Nanobody edits against ferrous iron transport protein A

The target is an archaeal ferrous iron transport protein A, and the sequence used may represent just one domain of it.

Target sequence: MARIYGSQGALKMTVMSLDVVPEGSEARIVRIGGGRHVIMRLLAMGVTPGSLVRIISNKMHGPVVIEVRSVTIGIGRGIARKILVEVIR

The site combines strand residues (Val15, Met16, Arg28, Val30, Arg31, Gly50, Leu84 and Glu86) with loop residues (Ile4, Tyr5, Gly6, Gln8, Leu11, Met13, Thr14 and Pro49). The binder is a nanobody, or VHH, of 121 residues.

Starting nanobody: QVQLQESGGGLVQAGGSLRLSCTYSGQTSSVLGIGWFRQAPGKERETVATILLESGYAQYADAVKGRFTISRDNAKDTVYLEMNSLKPEDTAVYYCASLVLRNGELLPDNWGQGTQVTVSS

Predicted starting complex, target first:
């Protein structure tokens, strides 16, 4: 859980890498790390900062499967570790 | 390190408007967002608004929703706080701060020097 300041009605934001987000979570892309090539491929699939995604499948192995605008995308774990998301719920 | 500088503060009558600017520079690779905070005399510093720099996603404290707008101009490395319908209760020193990820939380890291906003009745 991301906490901006003390506990009184604080603005809260839980940020983590995509590879550790639980299945069933809804999240918003915060930042995509990696090289320009990776970023351009993700952009072509609709995965950009600000995009809303749902985690469909995230096992301890294999790709992280997300849904973006009704399209299902498999993200390799190496790339998923470089994607920061805010978990909304 | 990240350096931040606020500007735009001043004296304004209730109902008036001000726009604050926060220009940041330095080693910004770990900076995910910028926050505006305020501290009135004798009170703890409180969050006013935050913005994520890459997406533009903004959040606001309840006390300022509908009256204040945070925005960014990444080309100028500047974040703005447009303050409308100002009230005497908004009187405070306003600070901007870089926001970084630590242990799964977005927290202030570096702070500006502050700019005084005074709203007279």
């Amino acid at each position: 859980m991301a906490r901006i300041y003390g506990s009184q009605g604080a603005l809260k934001m839980t940020v983590m890498s995509l590879d550790v987000v639980p299945e069933g979570s809804e999240a918003r892309i915060v930042r995509i790390g990696g090289g320009r090539h990776v970023i351009m491929r993700l952009l072509a699939m609709g995965v950009t900062p600000g995009s809303l995604v749902r985690i469909i499948s995230n096992k301890m192995h294999g790709p992280v499967v997300i849904e973006v605008r009704s399209v299902t995308i498999g993200i390799g774990r190496g790339i998923a570790r470089k994607i920061l998301v805010e978990v909304i719920r | 390190q990240v350096q931040l500088q606020e500007s735009g503060g001043g004296l304004v009558q209730a109902g008036g408007s001000l726009r604050l600017s926060c220009t940041y520079s330095g080693q910004t690779s770990s900076v995910l967002g910028i926050g505006w905070f305020r501290q009135a005399p004798g009170k703890e510093r409180e969050t006013v608004a935050t913005i994520l720099l890459e997406s533009g996603y903004a959040q606001y404290a309840d006390a300022v929703k509908g009256r204040f707008t945070i925005s960014r101009d990444n080309a100028k490395d500047t974040v703005y706080l447009e303050m409308n319908s100002l009230k005497p209760e908004d009187t405070a020193v306003y600070y901007c701060a870089s926001l970084v990820l630590r242990n799964g939380e977005l927290l202030p890291d570096n702070w500006g020097q502050g700019t005084q906003v005074t709203v007279s009745s």

Numbering is sequential along each chain and follows no antibody scheme. Nothing here is measured in a lab: the structures and the verdict on each edit are all computer predictions. Each candidate is one edit to the baseline, meaning the best design so far, and is compared with it.

Tyr57→Arg changes a CDR2 residue that rests against the target's Met13 and Arg28. The candidate ranks far higher and becomes the baseline. Arg57 reaches the target's Glu86 and forms a salt bridge, while the nanobody's Phe37 and Pro108 pick up contacts with target Tyr5. The new charge pair probably outweighs the cost of bringing a positive charge close to Arg28.

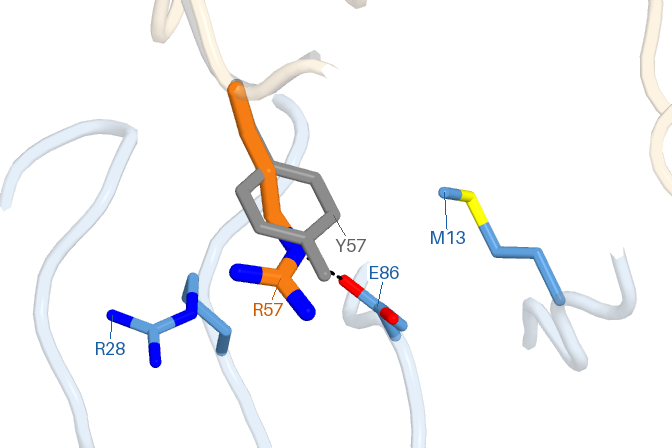
Tyr57→Arg near the target's Met13, Arg28 and Glu86, with the old side chain in gray, the new one in orange and target residues in blue. In every panel, a dashed line is a polar contact in that particular model; the text follows the consensus of the predictions, so the two can differ.

Ser55→Tyr enlarges a CDR2 residue that touches the target's Pro49. The result is a much poorer predicted binder, and Ser55 stays. The tyrosine spreads over target Arg28, Pro49 and Gly50, but the nanobody's Glu54 no longer packs against target Arg31. The ring may crowd the loop and disturb its neighbor, so the extra contact brings no net benefit.

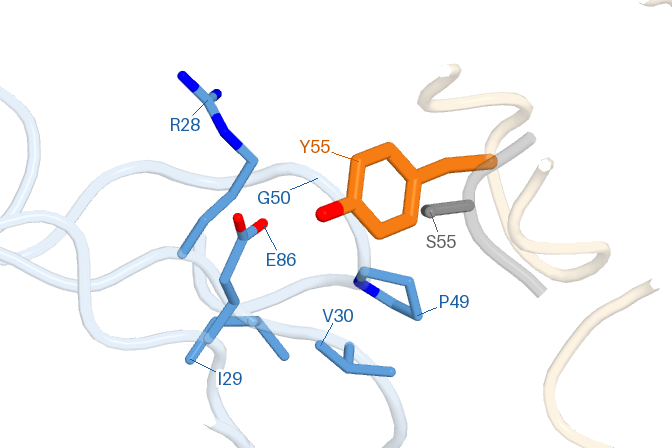
Ser55→Tyr with the target's Arg28, Val30, Pro49, Gly50 and Glu86.

Gly104→Tyr adds a side chain at a CDR3 position whose backbone hydrogen-bonds to that of target Val15. The edit is computed to be favorable and joins the baseline. The hydrogen bond persists and the ring lies against target Met16. The nanobody's Leu106 also gains target Val15, while its Phe37 loses target Tyr5. The gain could come from the added packing, or from replacing a flexible glycine in a segment that pairs with a target strand.

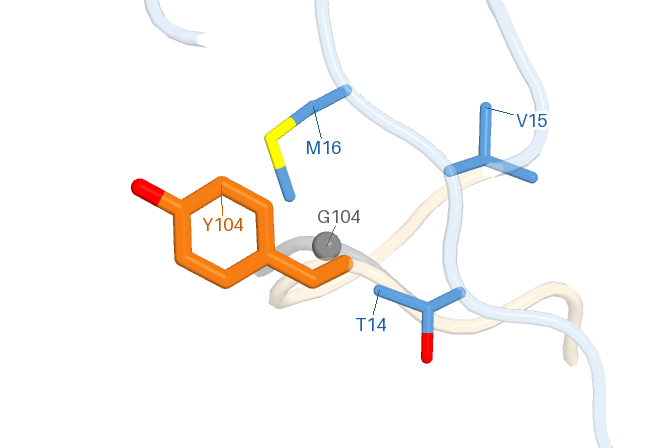
Gly104→Tyr beside the target's Thr14, Val15 and Met16.

Leu107→Glu puts a charge on a CDR3 residue that has no consistent contact with the target. The ranking hardly moves, so the baseline keeps leucine. The glutamate finds no lasting partner either, although the pose shifts and the nanobody's Thr47 gains a hydrogen bond to the backbone of target Gly6. This side chain seems to lie outside the main interface.

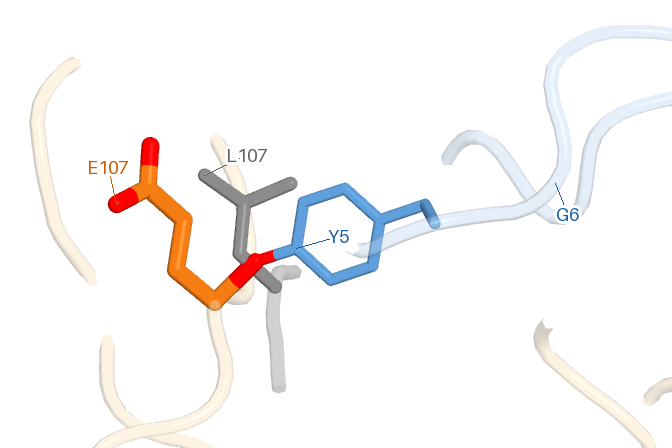
Leu107→Glu with the target's Tyr5 and Gly6.

Arg57→Trp replaces the CDR2 arginine that pairs with target Glu86 and lies near target Arg28. This candidate ranks far lower, and arginine is retained. Tryptophan leans on Arg28 alone and the pose shifts, with nanobody Leu101 leaving target Leu84 and nanobody Leu106 leaving target Val15. Both aromatic residues tried here trail arginine, which suggests that a long, positive side chain suits this spot better than a ring.

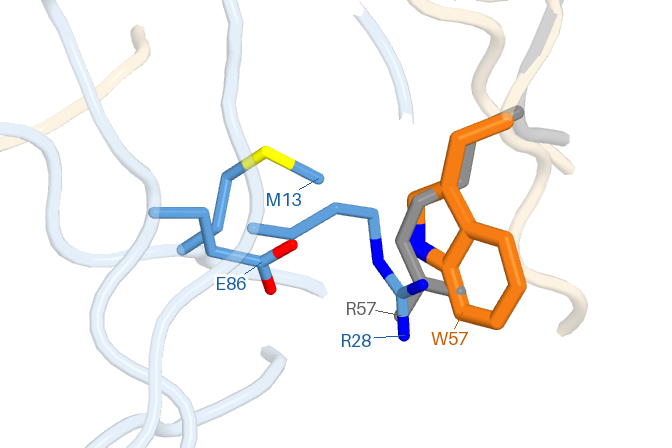
Arg57→Trp with the target's Met13, Arg28 and Glu86.

Leu106→Phe alters a CDR3 residue seated against the target's Met13 and Val15. It is computed to be strongly unfavorable and is dropped. The variant cannot be placed on the target with confidence, so there are no new contacts to interpret. Phenylalanine is still hydrophobic, but its rigid ring may be too large for the space that leucine fills.

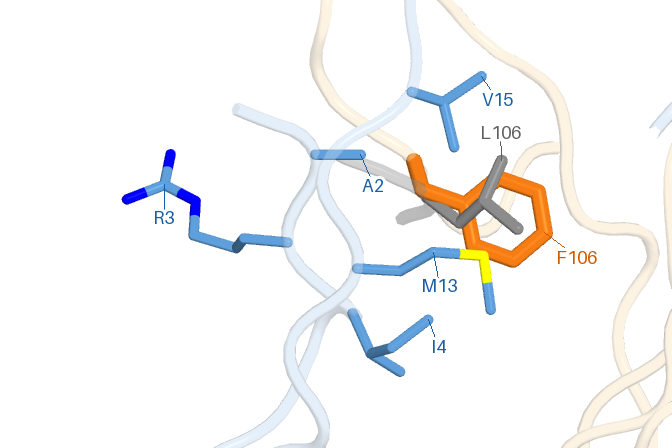
Leu106→Phe with the target's Ile4, Met13 and Val15.

Glu54→Asp shortens a CDR2 side chain that packs against the target's Arg31 and Pro49 and forms a salt bridge with Arg31. The candidate is a better predicted binder and takes over as the baseline. Aspartate keeps all of those interactions, while the pose shifts and the nanobody's Arg57 settles against target Arg28. The contacts do not fully explain the gain, though a shorter acid may hold the same charge pair with less flexibility.

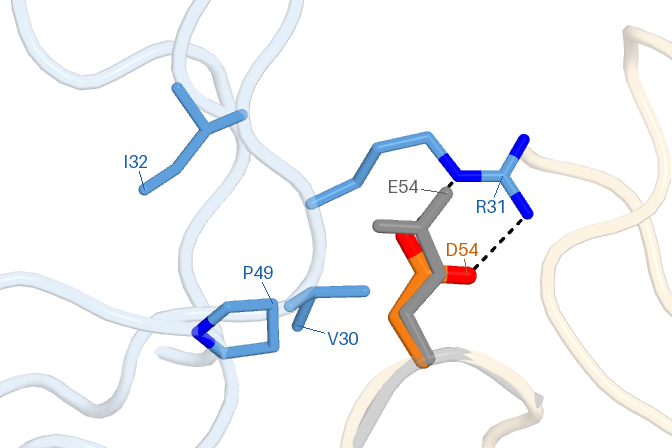
Glu54→Asp near the target's Val30, Arg31 and Pro49.

Leu107→Gly removes a CDR3 side chain that, in the current baseline, touches target Tyr5. The two designs rank about level, and leucine remains. The Tyr5 contact disappears, and the neighboring Leu106 of the nanobody trades its packing on target Val15 for a backbone hydrogen bond with target Met13. Since both glycine and glutamate are tolerated, the leucine probably contributes little.

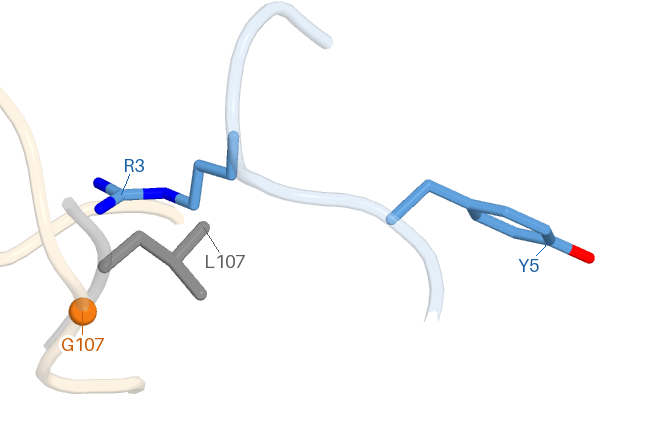
Leu107→Gly with the target's Arg3 and Tyr5.

Tyr104→Phe takes the hydroxyl off the CDR3 residue that lies against target Met16 and makes the backbone hydrogen bond with target Val15. The computed effect is neutral, leaving tyrosine in place. Phenylalanine reproduces both interactions, so the hydroxyl appears dispensable.

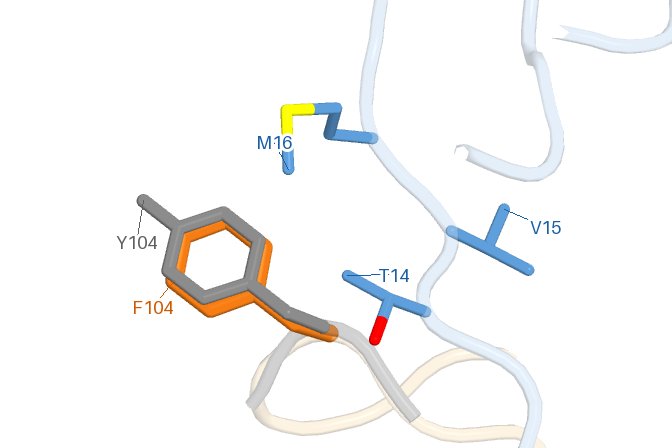
Tyr104→Phe beside the target's Thr14, Val15 and Met16.

Tyr104→Asn swaps the same ring, which covers target Met16, for a small polar group. This candidate also ranks alongside the baseline and is not adopted. The backbone bond to target Val15 survives, but the Met16 contact goes, as does the one between nanobody Leu106 and target Val15. The nanobody's Glu105 gains a salt bridge with target Lys12, which may compensate. Alternatively, the earlier benefit of tyrosine may owe more to removing glycine than to adding a ring.

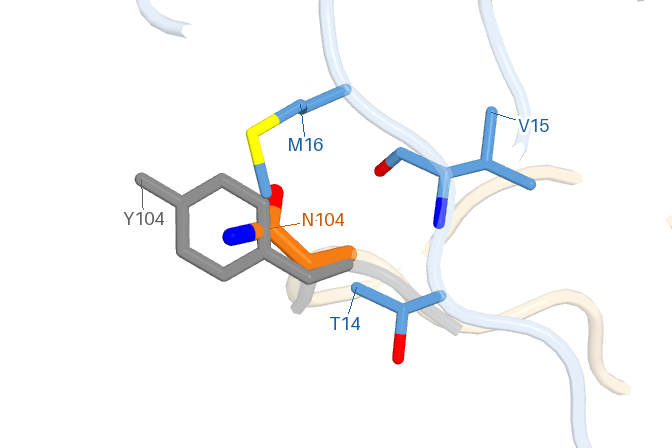
Tyr104→Asn beside the target's Thr14, Val15 and Met16.

Leu32→Arg introduces a positive charge at a CDR1 position nestled among the target's Val30, Arg31 and Leu84. Predicted binding is much poorer, and the edit is discarded. No reliable pose emerges. A long, charged side chain is probably a poor match for the nonpolar surface of Val30 and Leu84, and Arg31 may repel it as well.

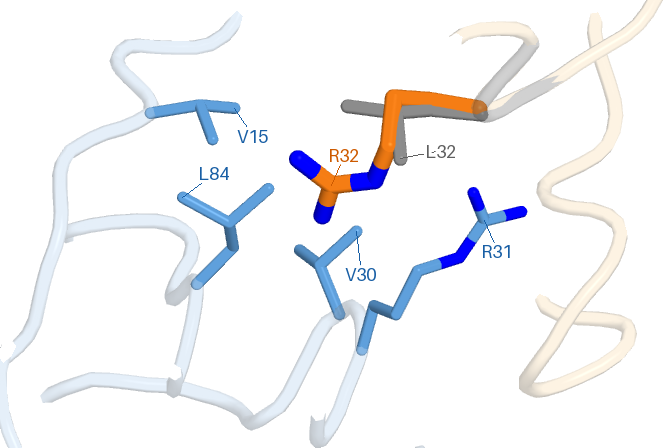
Leu32→Arg, with the variant overlaid on the earlier design's pose, near the target's Val15, Val30, Arg31 and Leu84.

Asp54→Trp puts a large aromatic group in place of the CDR2 acid that pairs with target Arg31 and touches target Pro49. The candidate falls far below the baseline, which keeps aspartate. Its placement on the target is uncertain. Tryptophan cannot form the salt bridge and adds considerable bulk, and either could account for the loss.

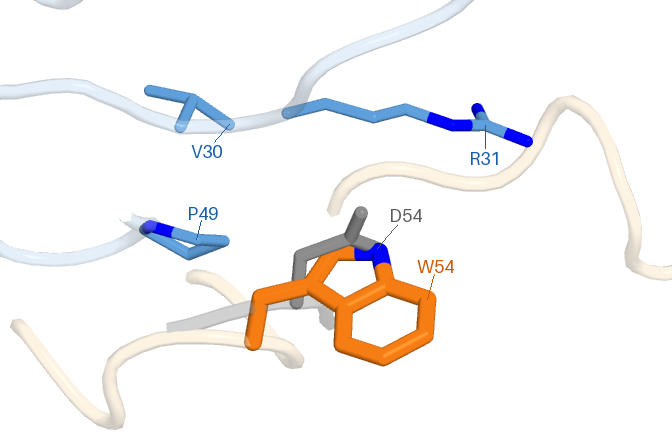
Asp54→Trp with the target's Val30, Arg31 and Pro49.

Leu106→His revisits the CDR3 leucine that contacts the target's Met13 and Val15. The edit is computed to be highly unfavorable, so leucine stays. As with phenylalanine, the prediction settles on no trustworthy pose. The two rings differ in polarity but fare alike, which points to shape as a likely problem, with histidine's polarity a possible further cost.

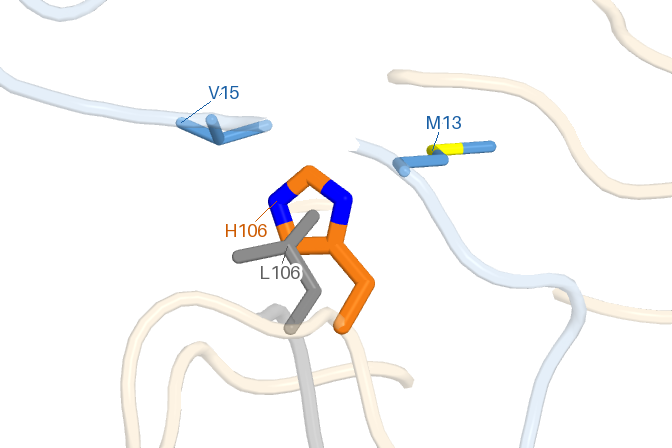
Leu106→His with the target's Met13 and Val15.

Ser29→Asp changes a CDR1 residue whose backbone hydrogen-bonds to target Arg31. The ranking is essentially unchanged and serine is kept. Aspartate preserves the backbone bond but forms no salt bridge with the arginine. The position seems to act through its main chain, and an added charge gains nothing without a partner.

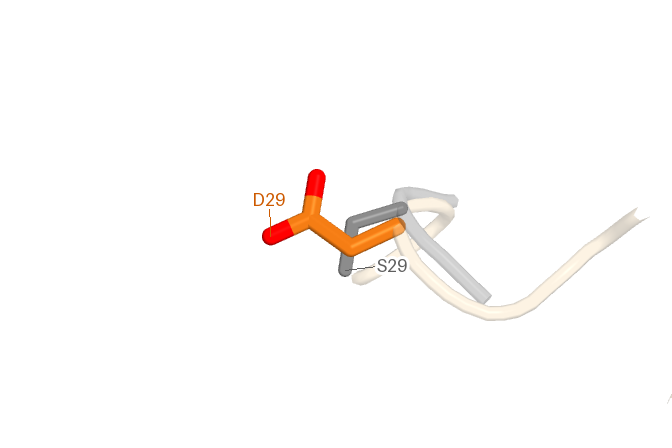
Ser29→Asp, with no target residue near enough to be drawn.

Leu106→Val shortens the CDR3 side chain on the target's Met13 and Val15. The candidate is about as good a predicted binder as the baseline, which stands. Valine keeps both contacts, consistent with a site that accepts compact aliphatic groups. Elsewhere, nanobody Thr47 moves from target Leu11 to Ala10, and nanobody Phe37 and Thr50 take up Leu11. The salt bridge from nanobody Arg57 to target Glu86 is lost, so either the new packing offsets it or arginine's value goes beyond that one bond.

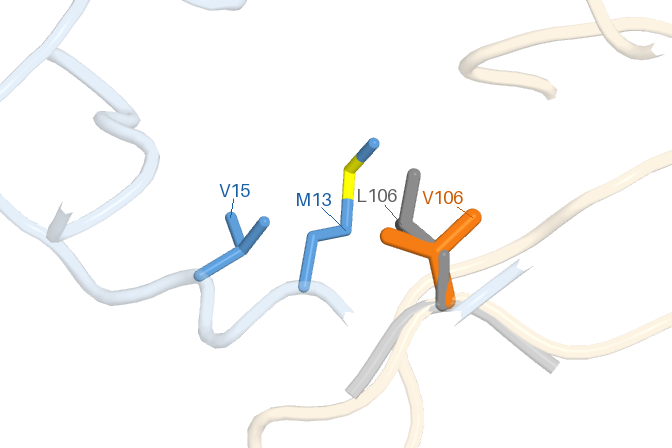
Leu106→Val with the target's Met13 and Val15.

Pro108→Ile replaces a CDR3 proline that sits against the target's Ile4 and Tyr5. It ranks much lower and is not carried forward. The nanobody adopts a different pose, with Ile108 touching target Pro49 on another part of the site. Proline restricts the backbone, so it may hold CDR3 in a shape that an equally nonpolar isoleucine cannot maintain.

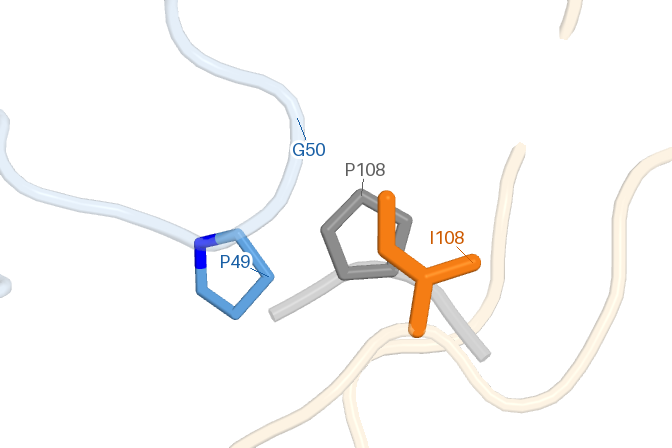
Pro108→Ile, with the old binder overlaid on the new pose, near the target's Pro49 and Gly50.

Leu32→Glu places a negative charge at the CDR1 position surrounded by the target's Val30, Arg31 and Leu84. The computed effect is strongly unfavorable, and leucine is retained. Again there is no dependable pose, even though glutamate could in principle pair with Arg31. With both charges faring badly, the likely requirement is nonpolar packing against Val30 and Leu84.

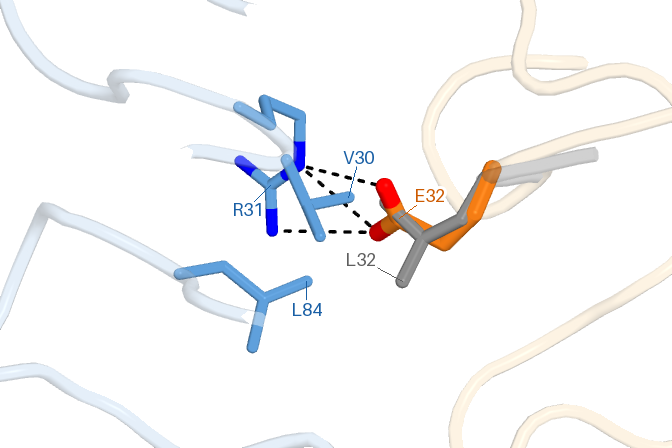
Leu32→Glu with the target's Val30, Arg31 and Leu84.

Leu52→Phe enlarges a CDR2 residue that meets the target's Met13 and Val30. The candidate ranks lower, and the baseline is unchanged. Phenylalanine touches the same two residues and the nanobody's Gln59 gains target Met13, but its Leu106 loses target Val15. The ring seems to fit only at some cost to the packing around it.

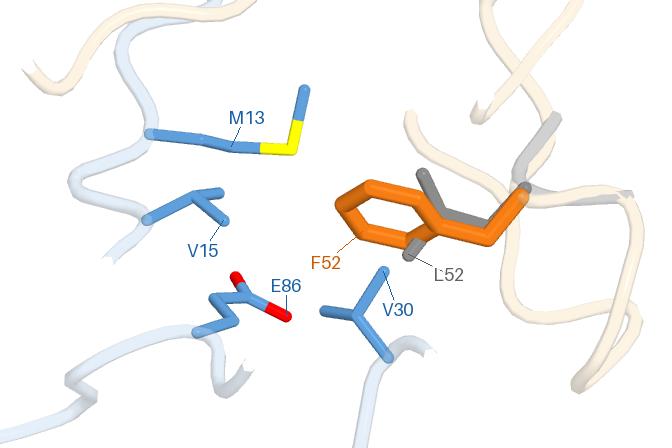
Leu52→Phe with the target's Met13, Val15, Val30 and Glu86.

Asp54→Leu exchanges the CDR2 acid beside the target's Arg31 and Pro49 for a nonpolar residue with similar branching. This makes a far poorer predicted binder, so aspartate stays. Leucine still touches both residues but cannot form the salt bridge, and the packing of nanobody Arg57 moves from target Arg28 to Glu86. Taken with the tryptophan result, this suggests that the negative charge matters more here than surface contact.

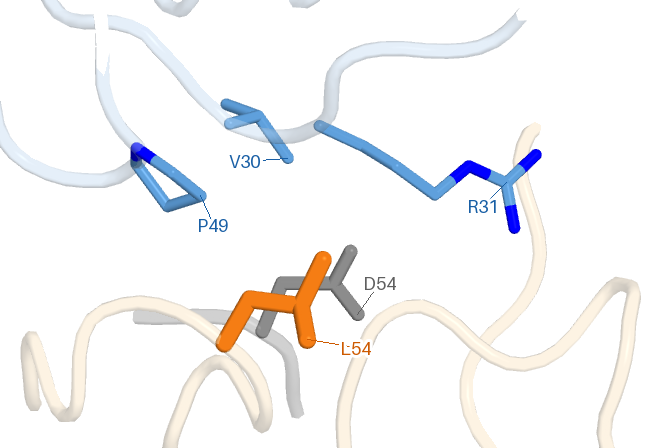
Asp54→Leu with the target's Val30, Arg31 and Pro49.

The best design overall carries Tyr57→Arg + Gly104→Tyr + Glu54→Asp. It ranks far higher than the starting nanobody, and its interface is predicted with confidence.

Final nanobody: QVQLQESGGGLVQAGGSLRLSCTYSGQTSSVLGIGWFRQAPGKERETVATILLDSGRAQYADAVKGRFTISRDNAKDTVYLEMNSLKPEDTAVYYCASLVLRNYELLPDNWGQGTQVTVSS

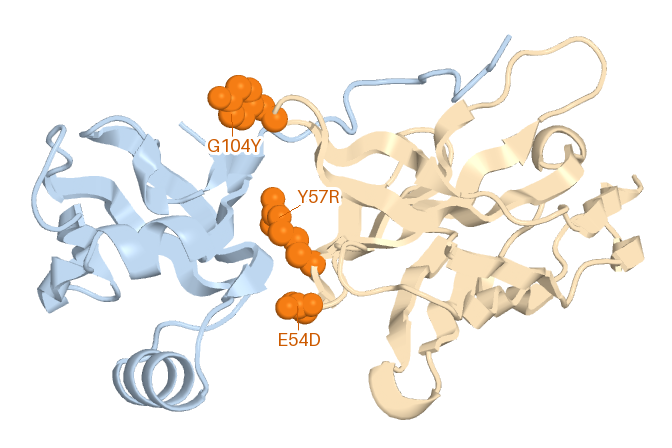
The whole final complex, with the target in pale blue, the nanobody in pale orange and the side chains that differ from the start as orange spheres.

The predictions favor a binder that covers the target's nonpolar patch at Met13, Val15, Val30 and Leu84 with modest aliphatic side chains. In this nanobody, that means leucine at 32 and 52 and leucine or valine at 106, with Leu101 also contributing contact though never varied. Around the patch, they favor complementary charges in CDR2: an acid at 54 facing target Arg31, with aspartate ahead of glutamate, and arginine at 57 near target Glu86.

Backbone interactions complete the modelled interface. Nanobody residues 29 and 31 hydrogen-bond to target Arg31, and residue 104 pairs with target Val15, where tyrosine is preferred to glycine and phenylalanine or asparagine does about as well. The predictions also favor keeping nanobody Pro108 against target Ile4 and Tyr5, and the small Ser55 beside target Pro49. Position 107 is tolerant, and position 29 accepts aspartate. The changes to avoid in the nanobody are a charge at 32, loss of the acid at 54, replacing the proline at 108, and aromatic rings at 52, 54, 55, 57 or 106.